A methionine on one of the target's helices lies amid the site, with charged side chains nearby. The target is a CBS domain-containing protein from Alteromonadaceae, possibly one domain of it, and the binder is a 64-residue minibinder. All structures and outcomes here are model predictions, so experiments could show something different.

Target sequence: MRVKDIMTTDLHTLDESATLRDAHSMSREYGIRHIPVLDSKSGKLRGVVTQKALISKVMKLAKIYGESELAEQEKAVPIEEVAVVDCDTISADHPLLDMAEYFLAHKHGCLPVVDEQGALQGIITSSDFVKLAIRLLKHQAAPEF

Starting binder: NFDFDFDEFFDEKDDILDFLLTAIDNGLSDDEIYELYQPYRYVNGFSFTDDEFYSMLAFIRKLL

That methionine is the target's Met59, contacted at the start by the binder's Phe6, Phe59 and Ile60. Binder helix 2 runs past the target's Gln51, Lys52 and Arg33, while the binder's C-terminus lies against the target's His24, Ile55 and Val58. Every replacement is made in the binder, on the best design so far.

Upon F6L, R41K and Y42A, the complex is predicted to form about as readily as before. In binder helix 1, Leu6 keeps the phenylalanine's contact with the target's Met59 and also reaches its Lys63. Positions 41 and 42, in helix 3, make no steady target contact before or after. The starting design stays.

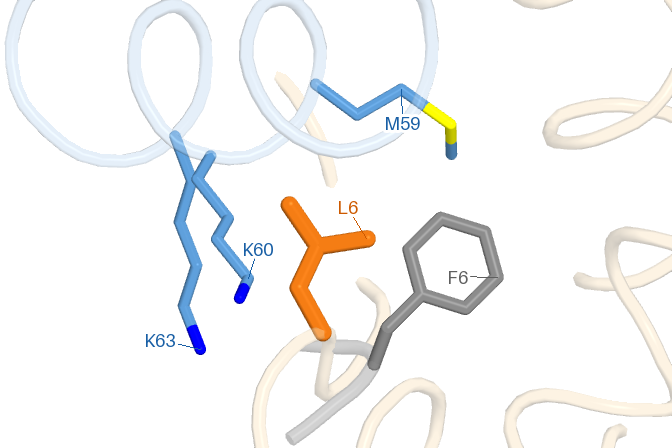
F6L beside the target's Met59, Lys60 and Lys63, with the old side chain gray, the new one orange and target residues blue. Here and below, any dashes link polar atoms that lie close in one sampled model; a bond that most other predictions lack is treated as absent in the text.

The affinity of the F6I and E8K variant is estimated to be higher than that of the starting design. Ile6 lies against the target's Lys63 instead of Met59, while position 8 stays off the interface. The binder's Phe4 now meets the target's Met59, and Phe2 meets its Ala62 and Lys63, although Asp5 loses a salt bridge and Phe59 and Ile60 each lose a contact. The N-terminus seems to settle into a better fit, but neither replacement can be credited alone. Both are carried forward.

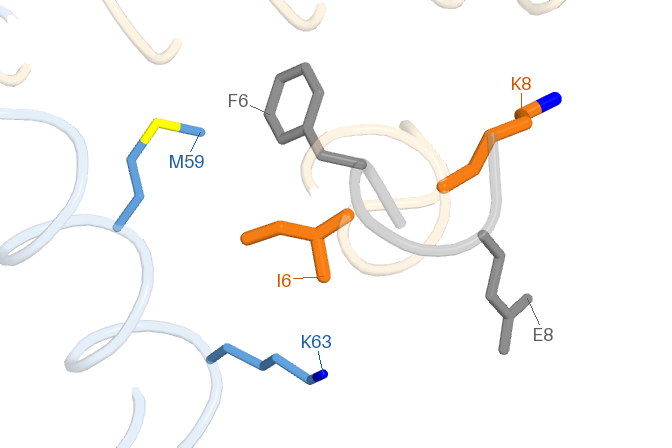
F6I and E8K near the target's Met59 and Lys63, with the old binder laid onto the new pose.

F59Y, applied to this binder, yields a tighter predicted binder. The ring in helix 4 still rests on the target's Met59 and Glu67, and it now hydrogen-bonds to Glu67. Tyrosine plausibly suits this spot because its hydroxyl can serve a carboxylate while its ring covers a nonpolar surface. It is kept.

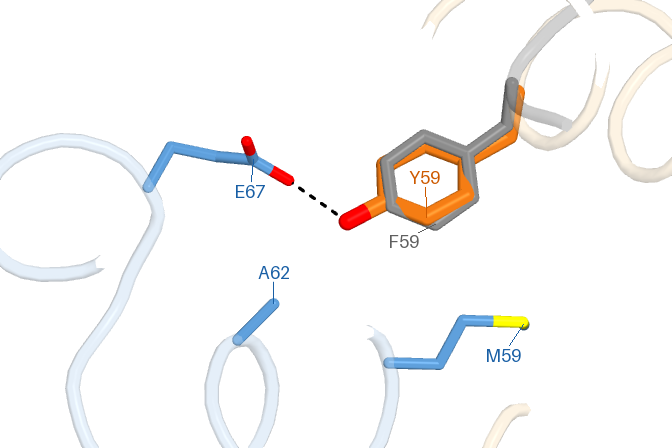
F59Y with the target's Met59, Ala62 and Glu67.

For F4M, the predicted binding outlook is strongly negative. Phe4, in the binder's N-terminal loop, covers the target's Met59, whereas Met4 only grazes its Lys63. Binder Phe2 also leaves the target's Ala62, and regained contacts from Asp5 and Ile60 do not compensate. A flexible chain probably cannot stand in for the broad ring, so Phe4 stays.

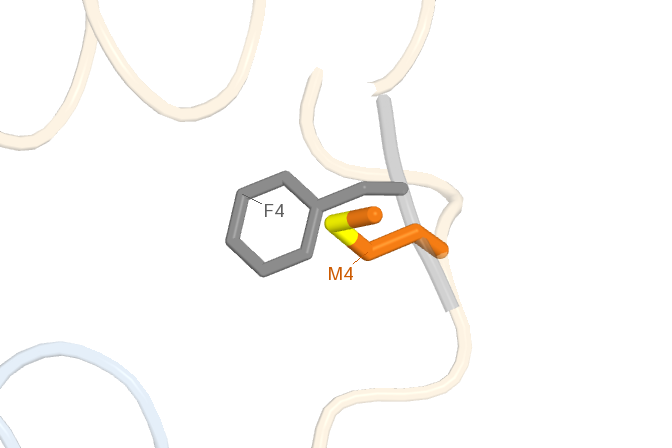
F4M, with the old binder laid onto the new pose and no target residue near enough to draw.

With L21I and L64K, the design is expected to be a much poorer binder than the best design so far. In helix 2, Ile21 keeps the contact with the target's Lys52 but trades Gln51 for Ile55. Terminal Lys64 still touches the target's Ile55 and hydrogen-bonds to Gln51, where leucine simply packed. Placing a charge by this nonpolar patch may be costly, as may a β-branched residue in the helix, but the round cannot separate the two. Both are dropped.

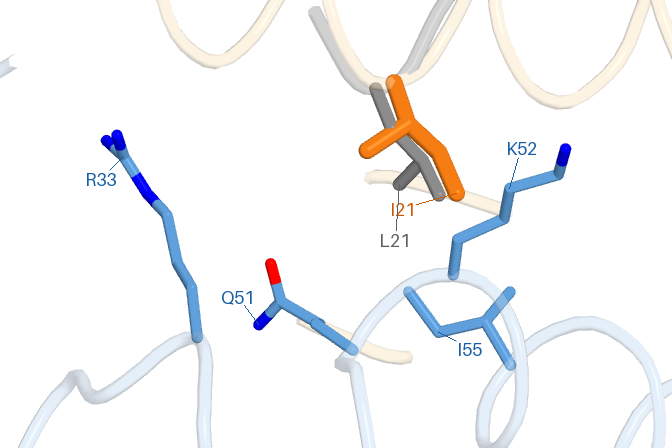
L21I among the target's Arg33, Gln51, Lys52 and Ile55.

The modelled interaction of the I60Q and L64F variant loses a great deal of strength. Beforehand, Ile60 in helix 4 only brushes the target's Met59, and Leu64 sits on its Gln51 and Ile55. The variant cannot be placed reliably on the target, so there are no new contacts to explain the loss. Neither replacement is kept.

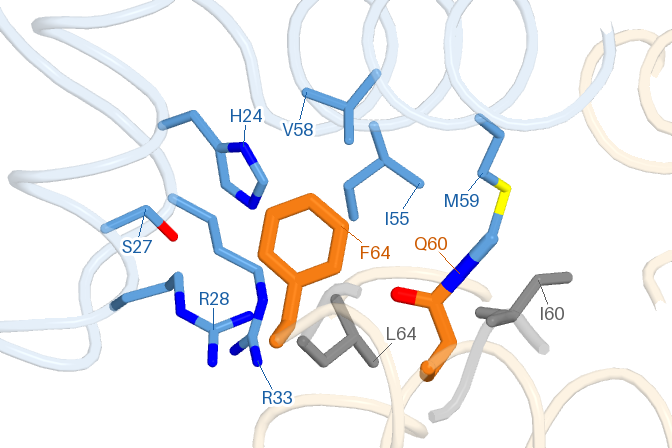
L64F and I60Q near the target's His24, Ile55, Val58 and Met59.

Upon L63E, the complex is predicted to form far less readily. Leu63, in helix 4, nestles against the target's Ile55 and Val58 and makes a backbone hydrogen bond to its His24. Glutamate retains that bond but loses Ile55 and brings a negative charge close to the target's Glu67. Repulsion and poorer nonpolar packing likely outweigh a new backbone hydrogen bond between binder Lys62 and target Arg28. Leucine stays.

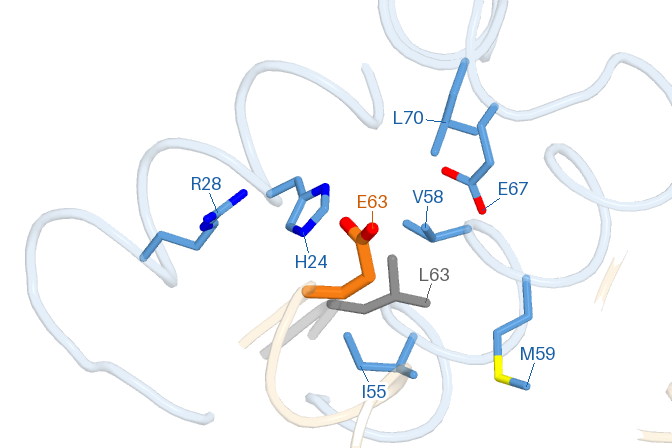
L63E with the target's His24, Ile55, Val58 and Glu67.

The Y59H variant's affinity is estimated to be far below that of the best design so far. Histidine still touches the target's Met59 but loses both the packing and the hydrogen bond with its Glu67. The smaller, more polar ring apparently cannot span both residues, as phenylalanine and tyrosine do. Tyr59 is retained.

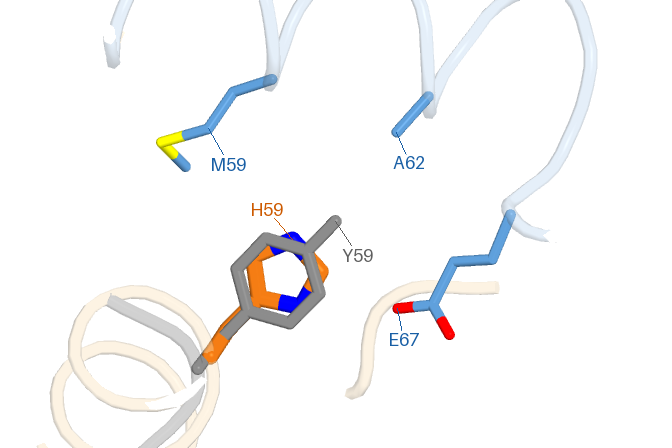
Y59H beside the target's Met59, Ala62 and Glu67.

D7N and L63I, applied together, yield a looser predicted binder. In helix 1, the salt bridge from Asp7 to the target's Lys63 becomes a neutral hydrogen bond. Binder Ile63 keeps the leucine's contacts and adds the target's Met59, while binder Lys62 gains the backbone bond to Arg28. The lost charge pair is a plausible cause, though the isoleucine's shape could also contribute. Both are discarded.

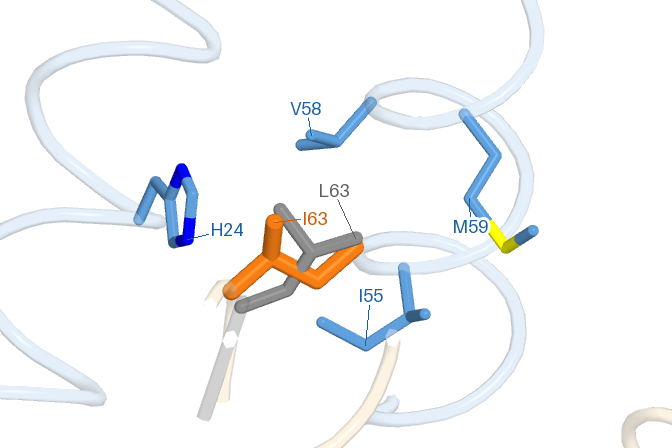
L63I against the target's His24, Ile55, Val58 and Met59.

The computed outlook for L63A is strongly unfavorable. No trustworthy pose emerges for the variant. A methyl group presumably cannot fill the space leucine occupies against the target's Ile55 and Val58, which agrees with the glutamate result in suggesting that this position needs nonpolar bulk. Leu63 remains.

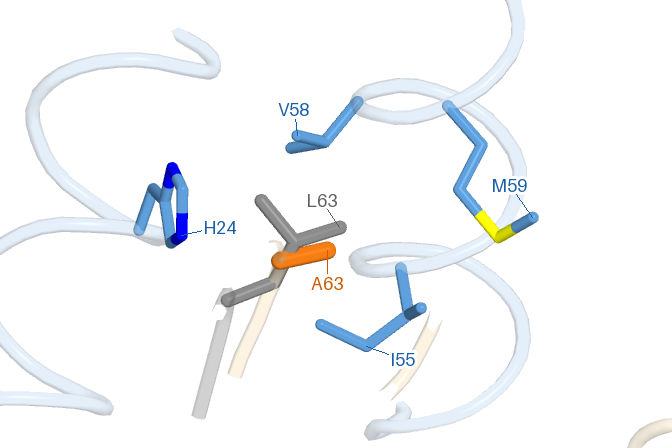
L63A with the target's His24, Ile55, Val58 and Met59.

D7P likely makes a much poorer binder than the best design so far, according to the prediction. Proline touches the target's Lys63 but cannot form a salt bridge. Binder Phe2, Phe4 and Ile6 also lose their contacts with the target's Ala62, Met59 and Lys63, respectively. Proline lacks a backbone NH and may distort helix 1, adding to the cost of removing the charge. Asp7 stays.

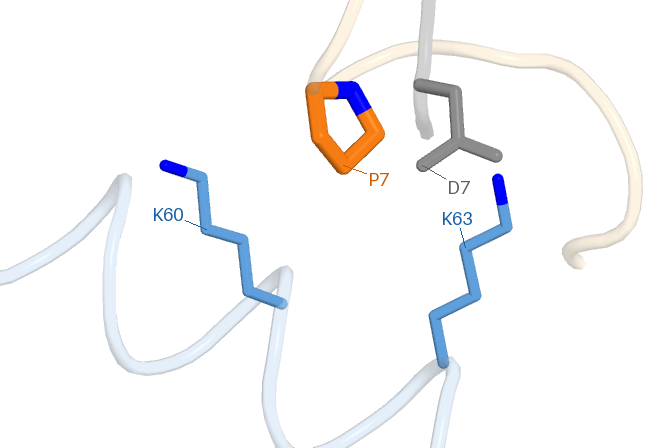
D7P near the target's Lys60 and Lys63, with the old binder laid onto the new pose.

The interaction made by the L17Y, L21R and Y59R variant is predicted to weaken sharply, and its position on the target is uncertain. Leu17 in helix 2 had covered the target's Lys52, Ile55 and Ser56, Leu21 its Gln51 and Lys52, and Tyr59 its Met59 and Glu67. Crowding, lost packing and an arginine near the target's positive Lys52 are all possible causes. None of the three is kept.

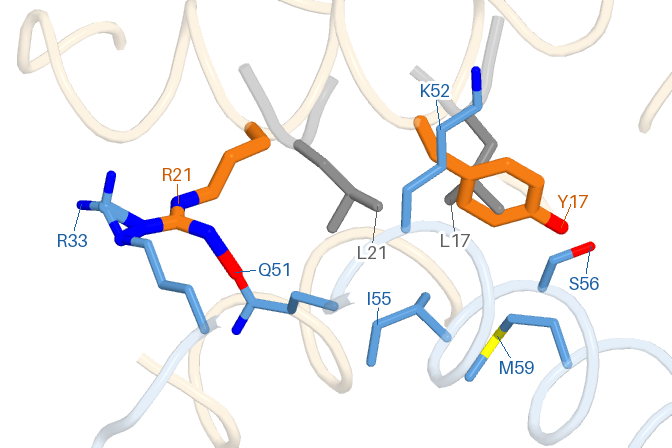
L21R and L17Y near the target's Arg33, Gln51, Lys52, Ile55 and Ser56.

Upon F4A, the modelled complex forms far less readily. Ala4 has no steady target contact, and binder Phe2 slips off the target's Lys63. Binder Ile60 returns to the target's Met59, as it did with F4M, again without rescuing the design. Both replacements suggest that the ring at position 4 anchors the N-terminal loop, and it is retained.

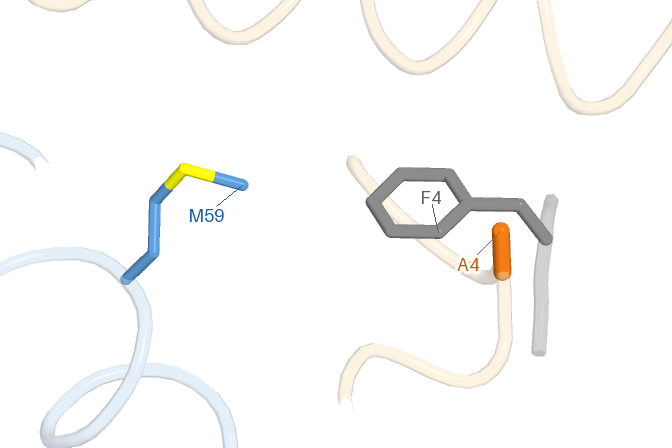
F4A next to the target's Met59.

The N26D variant's affinity is estimated to exceed that of the best design so far. Asn26, in helix 2, has no steady target contact, while Asp26 lightly touches the target's His108, and binder Thr22 now rests on that histidine too. These contacts are modest, so attraction to the target loop carrying Lys107 and His108 may be part of the explanation. N26D is carried forward.

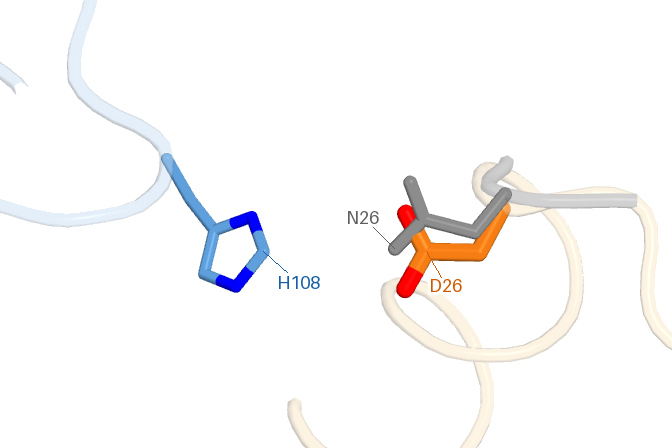
N26D beside the target's His108.

I6A and D15E, applied to this design, yield a much looser predicted binder. Ala6 still touches the target's Lys63, but with less surface to offer. In the loop before helix 2, Glu15 loses the salt bridge that aspartate made with the target's Lys52, despite having the same charge. Binder Phe10 also shifts from the target's Ser56 toward its Lys63. Either replacement could be responsible, and both are dropped.

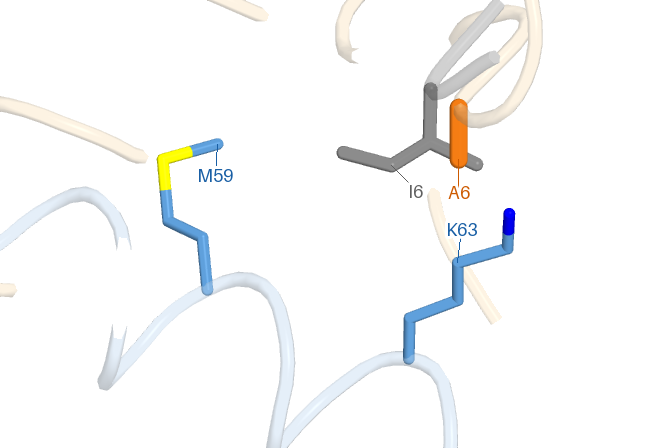
I6A with the target's Met59 and Lys63.

For L21F, the predicted binding outlook is about neutral. The ring keeps the contacts with the target's Gln51 and Lys52 and adds Ile55. Around it, contacts are exchanged: binder Asp14 takes over the Lys52 salt bridge from Asp15, Phe9 replaces Phe10 and Leu17 on the target's Ser56, and Ile6 reaches its Met59. The gains and losses seem to cancel, and Leu21 stays.

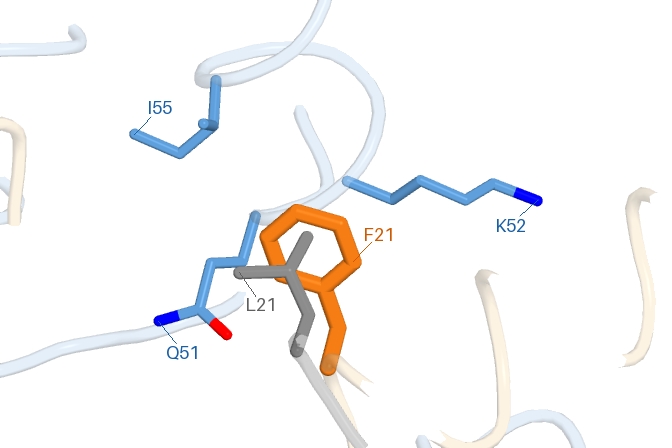
L21F against the target's Gln51, Lys52 and Ile55.

With D18E, T22N and D25N, all in helix 2, the design is expected to be a better binder than the best design so far. Glu18 forms a salt bridge with the target's Lys52, which Asp18 was only touching at this stage, perhaps thanks to its longer reach. Asn22 keeps the contact with the target's His108. Asn25 gives up the salt bridge to the target's Arg33 but stays against it and hydrogen-bonds to Gln51. The gain belongs to the three together, and all are kept.

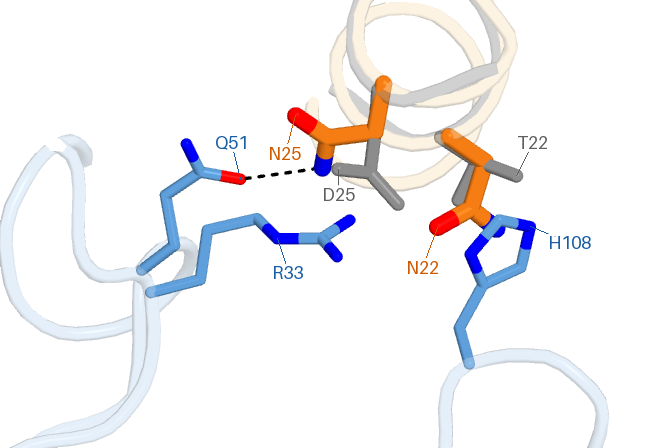
D25N and T22N with the target's Arg33, Gln51 and His108.

This design is the overall best, carrying F6I, E8K, D18E, T22N, D25N, N26D and F59Y. It is predicted to bind far better than the start, with a confidently modelled interface in which binder Asp26 forms a salt bridge with the target's Lys107.

Final binder: NFDFDIDKFFDEKDDILEFLLNAINDGLSDDEIYELYQPYRYVNGFSFTDDEFYSMLAYIRKLL

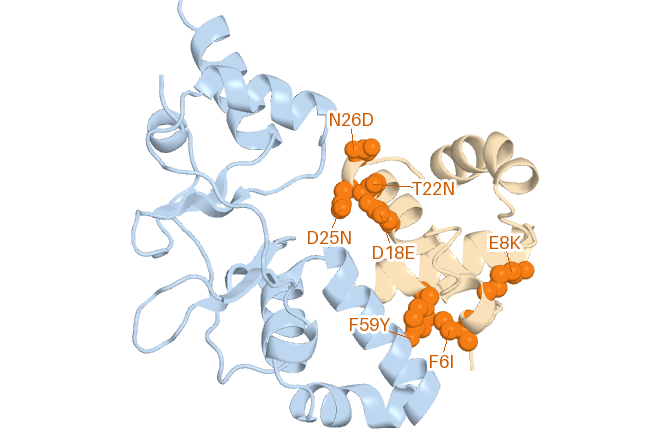
The whole final complex, with the target pale blue, the binder pale orange and side chains that differ from the start as orange spheres.

The predictions favor a binder that surrounds the target's Met59 with aromatic rings. Phenylalanine at binder position 4 and tyrosine at 59 have the clearest support, the latter also bonding to the target's Glu67, and Phe9 and Phe10 complete the cover. The target's Ile55 and Val58 call for nonpolar bulk, best supplied by leucine at binder position 63. Leucines at 17, 21 and 64 extend the packing, and phenylalanine is tolerated at 21.

Around this core, the predictions favor acidic side chains facing the target's lysines: Asp7 for Lys63, Asp15 and Glu18 for Lys52, and Asp26 for Lys107. Neutral polar residues can serve near the target's Gln51 and His108. They argue against giving up the ring at binder position 4, putting histidine at 59, placing a small or acidic residue at 63, or introducing proline at 7. Positive charges at 21 and 64 also appear in designs that fare poorly, though only alongside other replacements.